# Side-chain swaps in a minibinder for ribosomal protein uS10

The target is a eukaryotic small ribosomal subunit protein uS10 domain-containing protein.

Target sequence: MAYQAVKPAKVGMEEPQEQVHKIRITLSSKNVKNLEKVCADLVRGAKDKRLRVKGPVRMPTKVLHITTRKSPCGEGTNTWDTFELRVHKRVIDLFSSPDVVKQITSITIEPGVEVEVTIADS

Starting binder sequence: GEEEEEEEEDEEGIEELKELLTFVFERIYDPKELEEVLQQIVSFIRDAFGPRLRRKFKKIIRKTVREYLRKYDDEEIREVLERFLRYVERLLQ

Backbone model:
């Protein structure tokens, strides 16, 4: 009748000792492909660690659009040059300790993707 | 110490900013229009990027503007560019 020993010293199984914060990861990049890859990798890493994940949420794209004339002397009043730059943003919320999030974000870095981590403890 | 090399290699946004400044400086000849466009660019940089990239962009803006100051003889354009440099220093800290 020794099978009842399952209960004893497993007091730490509940592990409520880890402080869980709402951690917001803001990602931005002009390269959508790299941005999507980082987002996917972050979500995957978080799920591998069994974290609660919300996102990725798509934020409004920041757009710079500039139109100029090609030449004041060229009489090209109907000739315009344009320049456009877009910066895409995504937000992922993780519910975890900051140490775990730092581990996840350090693994998933890609060139051209800016990652900002904010701790929103409520 | 090797931040300068990392900044030049790392940043696709840096290449885009340099192309944008070249586009603007080689195409806009009216001083008022130039100043308006340059202010749009700085506002965009502040809104779109964090402090680390803003510092890198500030360095690129200085370098590019200095290059064009050597090319322009127009006093009004030169004044716009010099005001722009001071503006960038304050806004992109």
């Amino acid at each position: 009748m020794a099978y009842q020993a399952v209960k004893p010293a497993k007091v730490g199984m509940e592990e409520p000792q880890e402080q869980v914060h709402k951690i917001r990861i803001t990602l931005s990049s002009k390269n959508v492909k790299n941005l999507e890859k980082v987002c996917a990798d972050l979500v995957r890493g978080a799920k591998d660690k069994r974290l609660r994940v919300k996102g990725p949420v798509r934020m409004p794209t920041k757009v710079l659009h500039i139109t100029t004339r090609k030449s004041p002397c060229g009489e090209g009043t109907n000739t315009w040059d344009t320049f456009e730059l877009r910066v895409h943003k995504r937000v992922i919320d993780l519910f975890s300790s900051p140490d775990v999030v730092k581990q996840i974000t350090s693994i998933t870095i890609e060139p051209g993707v800016e990652v900002e981590v904010t701790i929103a403890d409520s | 110490g090797e931040e300068e090399e990392e900044e030049e290699e790392d940043e696709e946004g840096i290449e885009e900013l340099k192309e944008l400044l070249t586009f603007v400086f080689e195409r806009i000849y009216d001083p008022k229009e130039l100043e308006e466009v340059l202010q749009q660019i700085v506002s965009f940089i502040r809104d779109a990027f964090g402090p680390r990239l803003r510092r890198k962009f500030k360095k690129i803006i200085r370098k590019t503007v200095r290059e064009y100051l050597r090319k322009y003889d127009d006093e009004e354009i030169r004044e716009v560019l010099e005001r722009f440099l001071r503006y960038v220093e304050r806004l992109l800290q």

Every structure and binding outcome here comes from computational prediction, and none has been measured.

## The binder's first two helices and a loop

Would E9Y+A48L, in the binder's helices 1 and 2, hurt its grip on the target?

Prediction: Yes, it would weaken binding. Both swaps add hydrophobic surface, but neither the starting design nor the variant is placed reliably on the target, so contacts cannot explain the loss.

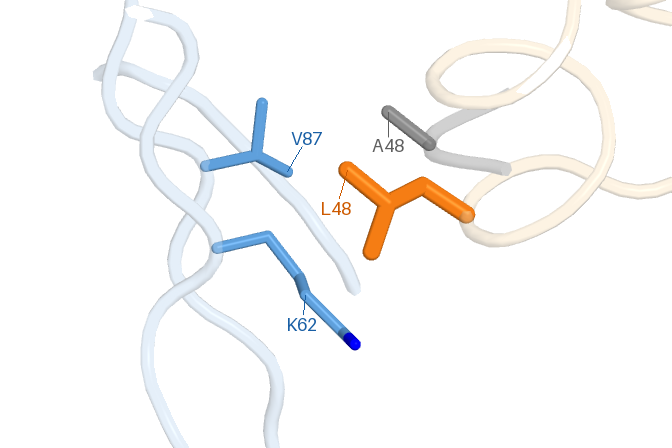
Binder swap A48L near target K62 and V87, with the old side chain in gray, the new one in orange and target residues in blue. Only one of the repeated predictions is pictured each time, with dashes for its possible hydrogen bonds; the text goes by what most predictions agree on, which may be fewer bonds.

Compare A48L alone with the starting design: which binds the target more tightly?

Prediction: The starting design does. The leucine is enough to do harm without E9Y. Helix 2 may need a smaller side chain here, though there is still no dependable binding geometry to check that against.

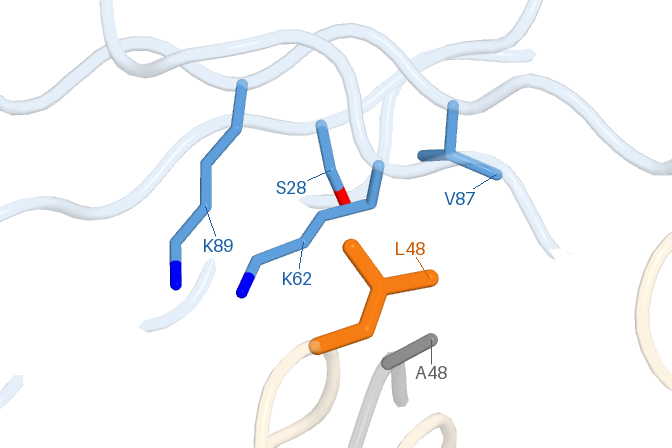
Binder swap A48L with target S28, K62, V87 and K89.

Does Y72F, in a binder loop, strengthen or weaken the complex?

Prediction: It does neither. The swap removes a hydroxyl and keeps the aromatic ring. The binder's placement remains uncertain, and the starting design stays the best so far.

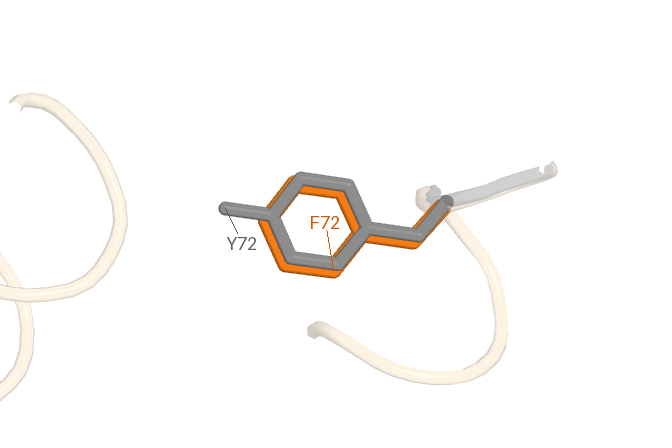
Binder swap Y72F in superimposed models, with no target residue close enough to draw.

Does the binder bind better with G13E+F44V?

Prediction: No, worse. Helix 1 gains a charge, while helix 2 trades a large ring for a short, branched side chain that suits helices less well. With no reliable contacts to compare, either swap could be responsible.

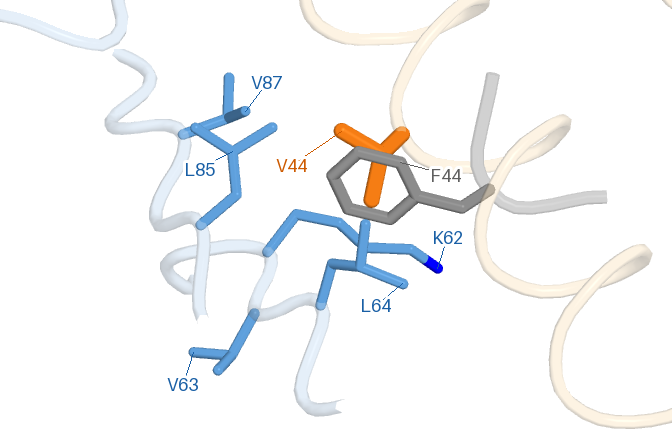
Binder swap F44V with target K62, V63, L64, L85 and V87.

## Along the target's strands

Does E12I, in helix 1, make this a weaker binder?

Prediction: No, a stronger one. The binder now takes up a defined position, with I12 lying against target S29 and E114. A glutamate so close to E114 would probably be repelled, whereas isoleucine offers an uncharged surface to pack against. This variant becomes the best design so far.

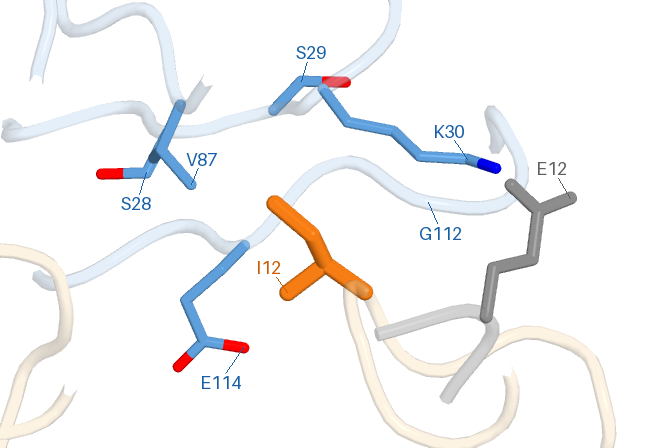
Binder swap E12I in superimposed models, with target residues including S29, K30 and E114.

Would E33R+F44H, both in helix 2, hurt the binder's grip?

Prediction: Yes, it would weaken binding greatly. In the best design so far, binder E33 only grazes target T68, but F44 nestles among target K62, V63, L64, L85 and V87. The variant loses that defined arrangement. A smaller, more polar histidine is probably a poor match for this largely hydrophobic patch, although the charge reversal at 33 may contribute.

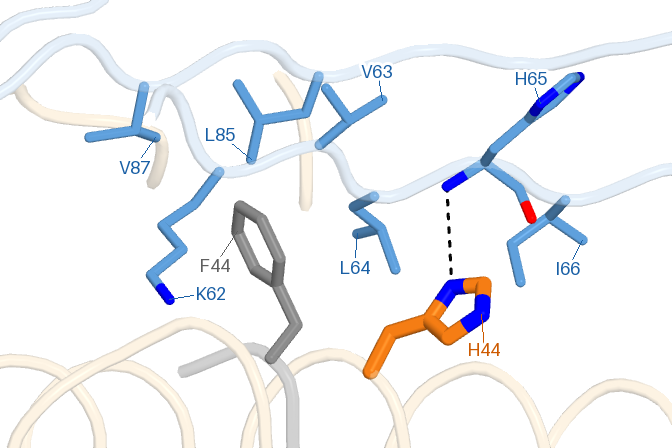
Binder swap F44H with target K62 through I66, L85 and V87.

Compare E5A+E6R+E9Y with the best design so far: which binds more tightly?

Prediction: Neither; they look equivalent. None of these helix 1 glutamates has a lasting contact with the target, and nor do the new A5 and R6. Binder Y9 reaches target P111, where a ring can rest against proline, but the swaps bring no net gain and are not kept.

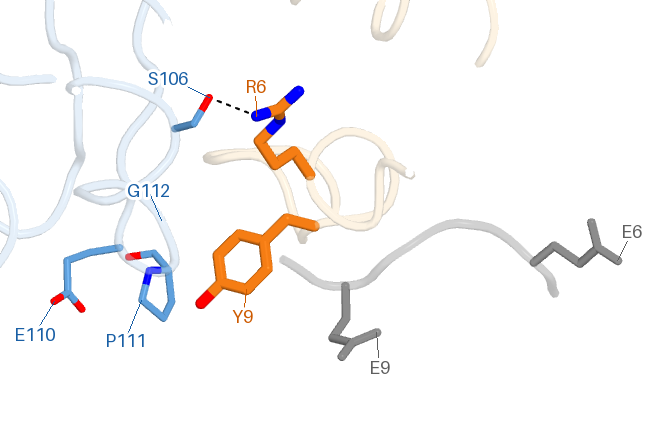
Binder swaps E9Y and E6R in superimposed models, with target S106, E110, P111 and G112.

Does E16S+R52N+L53K strengthen or weaken the complex?

Prediction: It weakens it. Binder E16, in helix 1, lies against target K30 and L85 and forms a salt bridge with K30. In helix 3, R52 pairs with target E114, and L53 rests against the same residue. Serine and asparagine cannot supply those charges, and lysine replaces a hydrophobic side chain. The binder's placement becomes uncertain, plausibly through lost charge pairing, though no swap can be singled out.

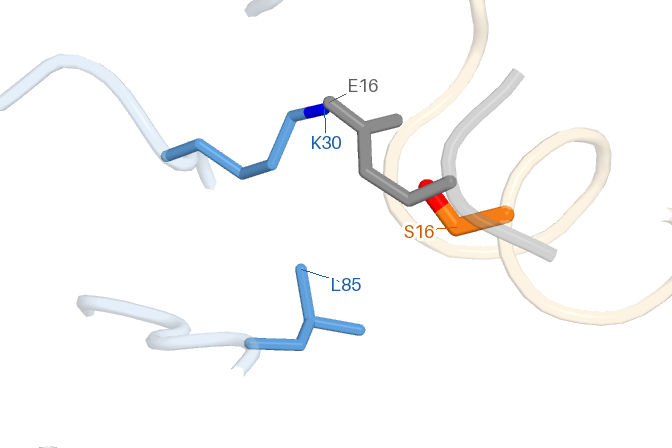
Binder swap E16S with target K30 and L85.

Does the binder bind better with E16W+F44Y?

Prediction: No, far worse, and the model no longer settles on a binding position. Tryptophan gives up the salt bridge to target K30 and adds bulk beside L85. Tyrosine brings a hydroxyl to the patch around target L64 and V87, where it may lack a hydrogen-bond partner. Every variant so far that replaces F44 or E16 fares worse, but each includes other swaps.

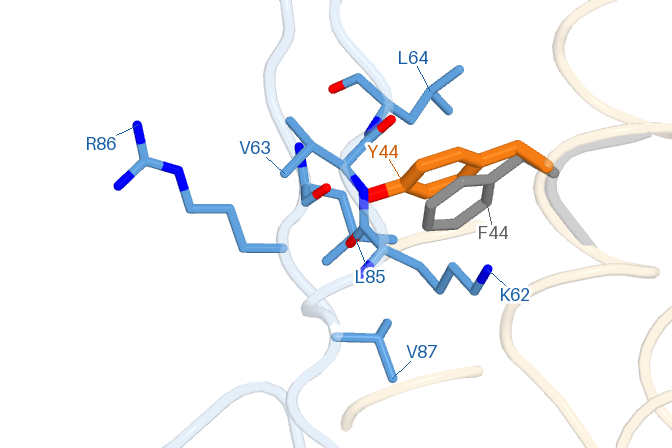
Binder swap F44Y laid onto the earlier design's pose, with target K62, V63, L64, L85, R86 and V87.

Does A48E+G50Y make this a weaker binder?

Prediction: Yes, weaker. Binder A48 sits against target K62 and V87, and G50, in the following loop, brushes target E116. No dependable contacts remain in the variant. Glutamate might seem a good partner for K62, but it also puts bulk and charge beside V87. The loop may have trouble accommodating tyrosine as well.

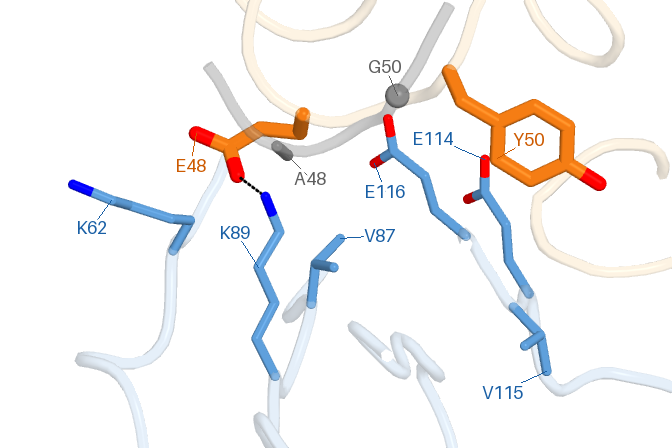
Binder swaps A48E and G50Y, with target residues including K62, V87, E114 and E116.

Would D10E+A48G hurt the binder's grip?

Prediction: Yes, it would weaken binding, again leaving the placement unclear. Binder D10, in helix 1, touches target P111 and makes a backbone hydrogen bond with G112, which a longer side chain need not break. Glycine at 48 removes the methyl group facing target K62 and V87 and tends to loosen a helix. Together with the leucine and glutamate variants, this suggests that alanine is about the right size, though only leucine is tested alone.

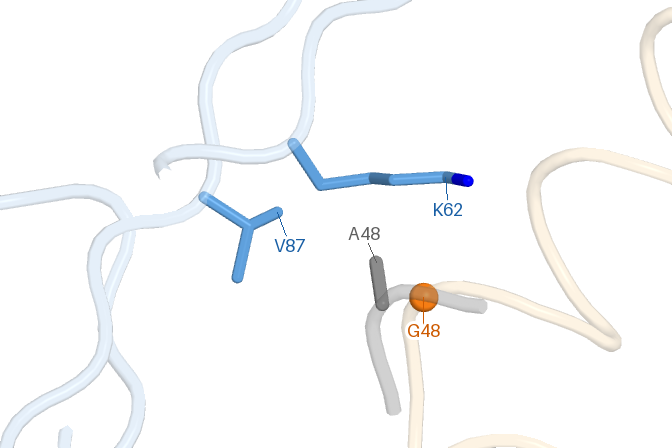
Binder swap A48G with target K62 and V87.

## Helix 1 and the surface it faces

Compare E2L+L20A with the best design so far: which binds more tightly?

Prediction: The E2L+L20A variant, which is carried forward. Position 2 has no steady contact before or after, and A20 touches target F83 just as L20 does. The new contacts are nearby: binder E19 meets F83, F23 meets target I66, and R27 meets target T68. A smaller residue at 20 may let helix 1 settle closer, but its effect cannot be separated from that of E2L.

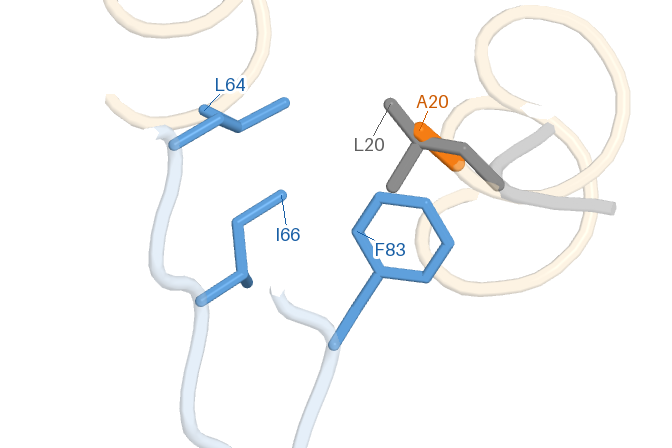
Binder swap L20A with target L64, I66 and F83.

Does E9Y+G13M strengthen or weaken the complex?

Prediction: It strengthens it greatly. Neither old residue holds a contact, whereas Y9 lies against target S28 and E114, and M13 reaches target K30 and V87. Methionine's flexible, nonpolar chain suits valine and the hydrocarbon stem of lysine, and it favors a helix more than glycine does.

The neighbors shift too. Binder E5 and E8 meet target I109 and P111, I12 leaves target S28 and S29, and E6 replaces E11 as a like charge near target E114. Earlier variants containing E9Y bring no gain, so M13 or the changed setting probably matters, but G13M is never tested alone. Both swaps are kept.

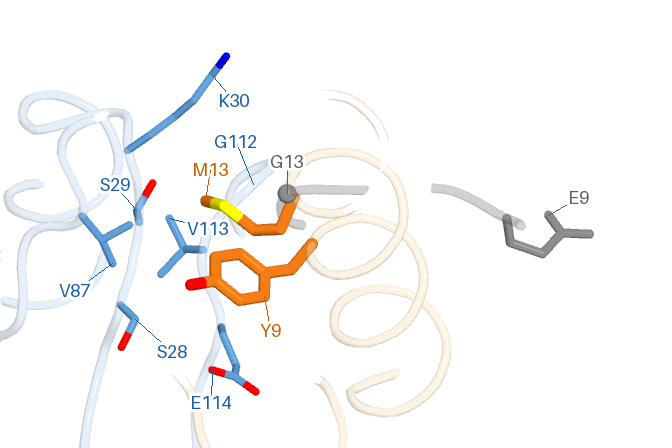
Binder swaps E9Y and G13M in superimposed models, with target residues including S28, K30, V87 and E114.

Does the binder bind better with E6R+S43A?

Prediction: No, about the same. Arginine removes the like-charge pairing with target E114 but only skims E114 and E116. Position 43, in helix 2, makes no lasting contact as serine or alanine. Even with a new salt bridge between binder D47 and target K62, there is no net benefit, and the swaps are dropped.

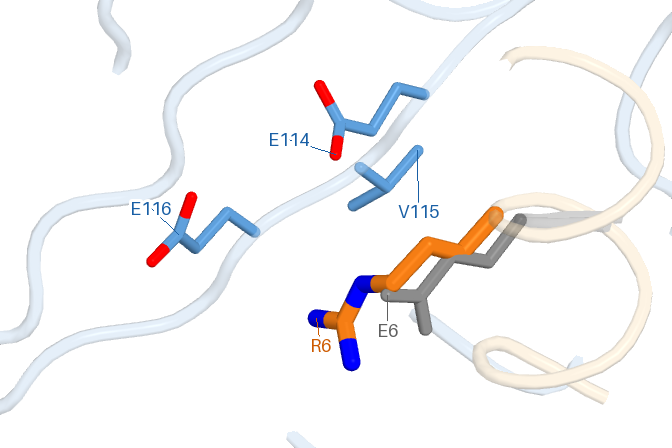
Binder swap E6R with target E114, V115 and E116.

## Around target E114 and F83, and away from the interface

Does G50N make this a weaker binder?

Prediction: No, binding is essentially unchanged. In the best design so far, this loop glycine has no steady contact, while asparagine forms a hydrogen bond with target E114. The bond may merely replace one that each partner makes with water. The glycine stays.

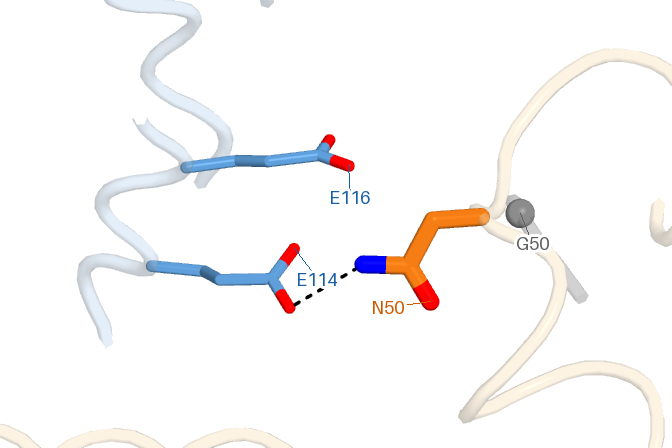
Binder swap G50N with target E114 and E116.

Would F57L, in helix 3, hurt the binder's grip?

Prediction: No, binding should hold steady. Neither side chain engages the target, and leucine preserves the position's hydrophobic character. The swap is not kept.

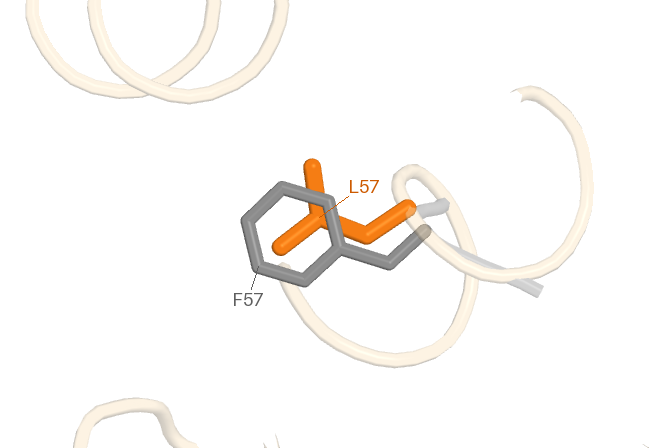
Binder swap F57L, with no target residue close enough to draw.

Compare E6R+E19R+E76R with the best design so far: which binds more tightly?

Prediction: The triple variant, and all three swaps are carried forward. R6 ends the like-charge pairing with target E114, making only light contact with E114 and V115. In the same helix, R19 rests against target F83, which E19 only grazes. Arginine's long chain and flat, charged tip suit an aromatic ring, though here it also comes near the positive target K30. Position 76, in helix 4, stays out of contact.

Since earlier variants with E6R show no gain, R19 is a plausible contributor. So is the reduction in the binder's overall negative charge, and this variant cannot distinguish them.

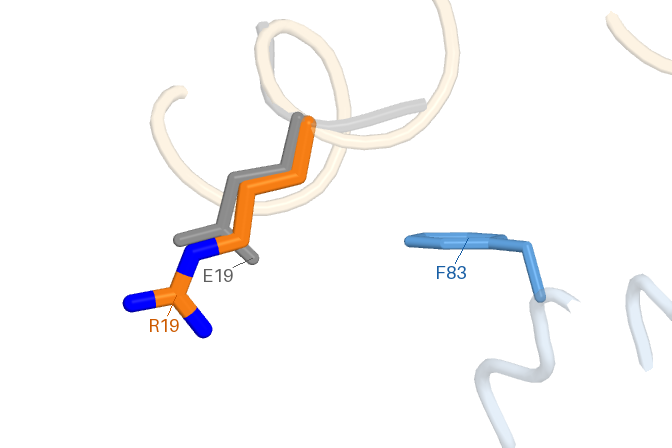
Binder swap E19R with target F83.

Does L17I, in helix 1, strengthen or weaken the complex?

Prediction: It does neither. Position 17 has no steady target contact with either side chain. Binder V24 gains a contact with target I66, while I28 and E33 lose theirs with target T68, changes that may offset each other. The leucine stays.

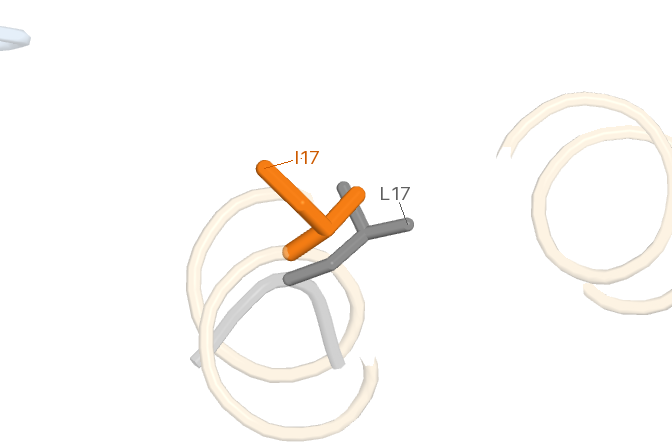
Binder swap L17I, with no target residue close enough to draw.

## The whole interface

The best design overall carries E2L+E6R+E9Y+E12I+G13M+E19R+L20A+E76R. It is predicted to bind far better than the starting design, and its interface is modelled with confidence.

Final binder sequence: GLEEEREEYDEIMIEELKRALTFVFERIYDPKELEEVLQQIVSFIRDAFGPRLRRKFKKIIRKTVREYLRKYDDERIREVLERFLRYVERLLQ

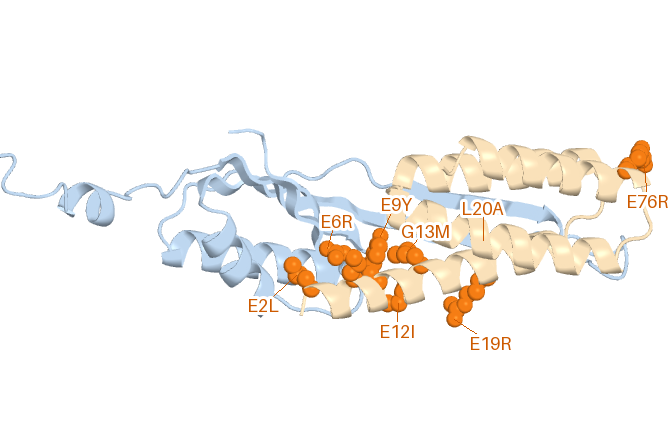
The whole final complex, with the target in pale blue, the binder in pale orange and side chains that differ from the start as orange spheres.

The predictions favor a binder that covers the target's strands with nonpolar side chains. In helix 2, that means phenylalanine at 44 against target K62, V63, L64 and L85, a small alanine at 48 beside K62, and V37 and I41 over target I66. The neighboring loop residue F49 covers target V87.

In helix 1, they favor an uncharged, hydrophobic residue at 12, which ends up against target K30. They also favor tyrosine at 9 together with methionine at 13, spanning target S28, E114, K30 and V87. Around target F83, the best model has a small A20 between R19 and the aromatic F23, which also reaches target I66 and T68. At the start of the helix, L2 ends up against target T105 and V115.

Complementary charges border this surface: binder E16 pairs with target K30, R27 with D81, and R52 with E114. Variants that give up the pairing at 16 or 52 are predicted to bind less well, though always alongside other swaps.

The predictions argue against shrinking F44 or making it more polar, against larger side chains or glycine at 48, and against glutamate at 12. They give little reason to pursue a lone extra hydrogen bond at 50 or conservative swaps at positions that do not meet the target.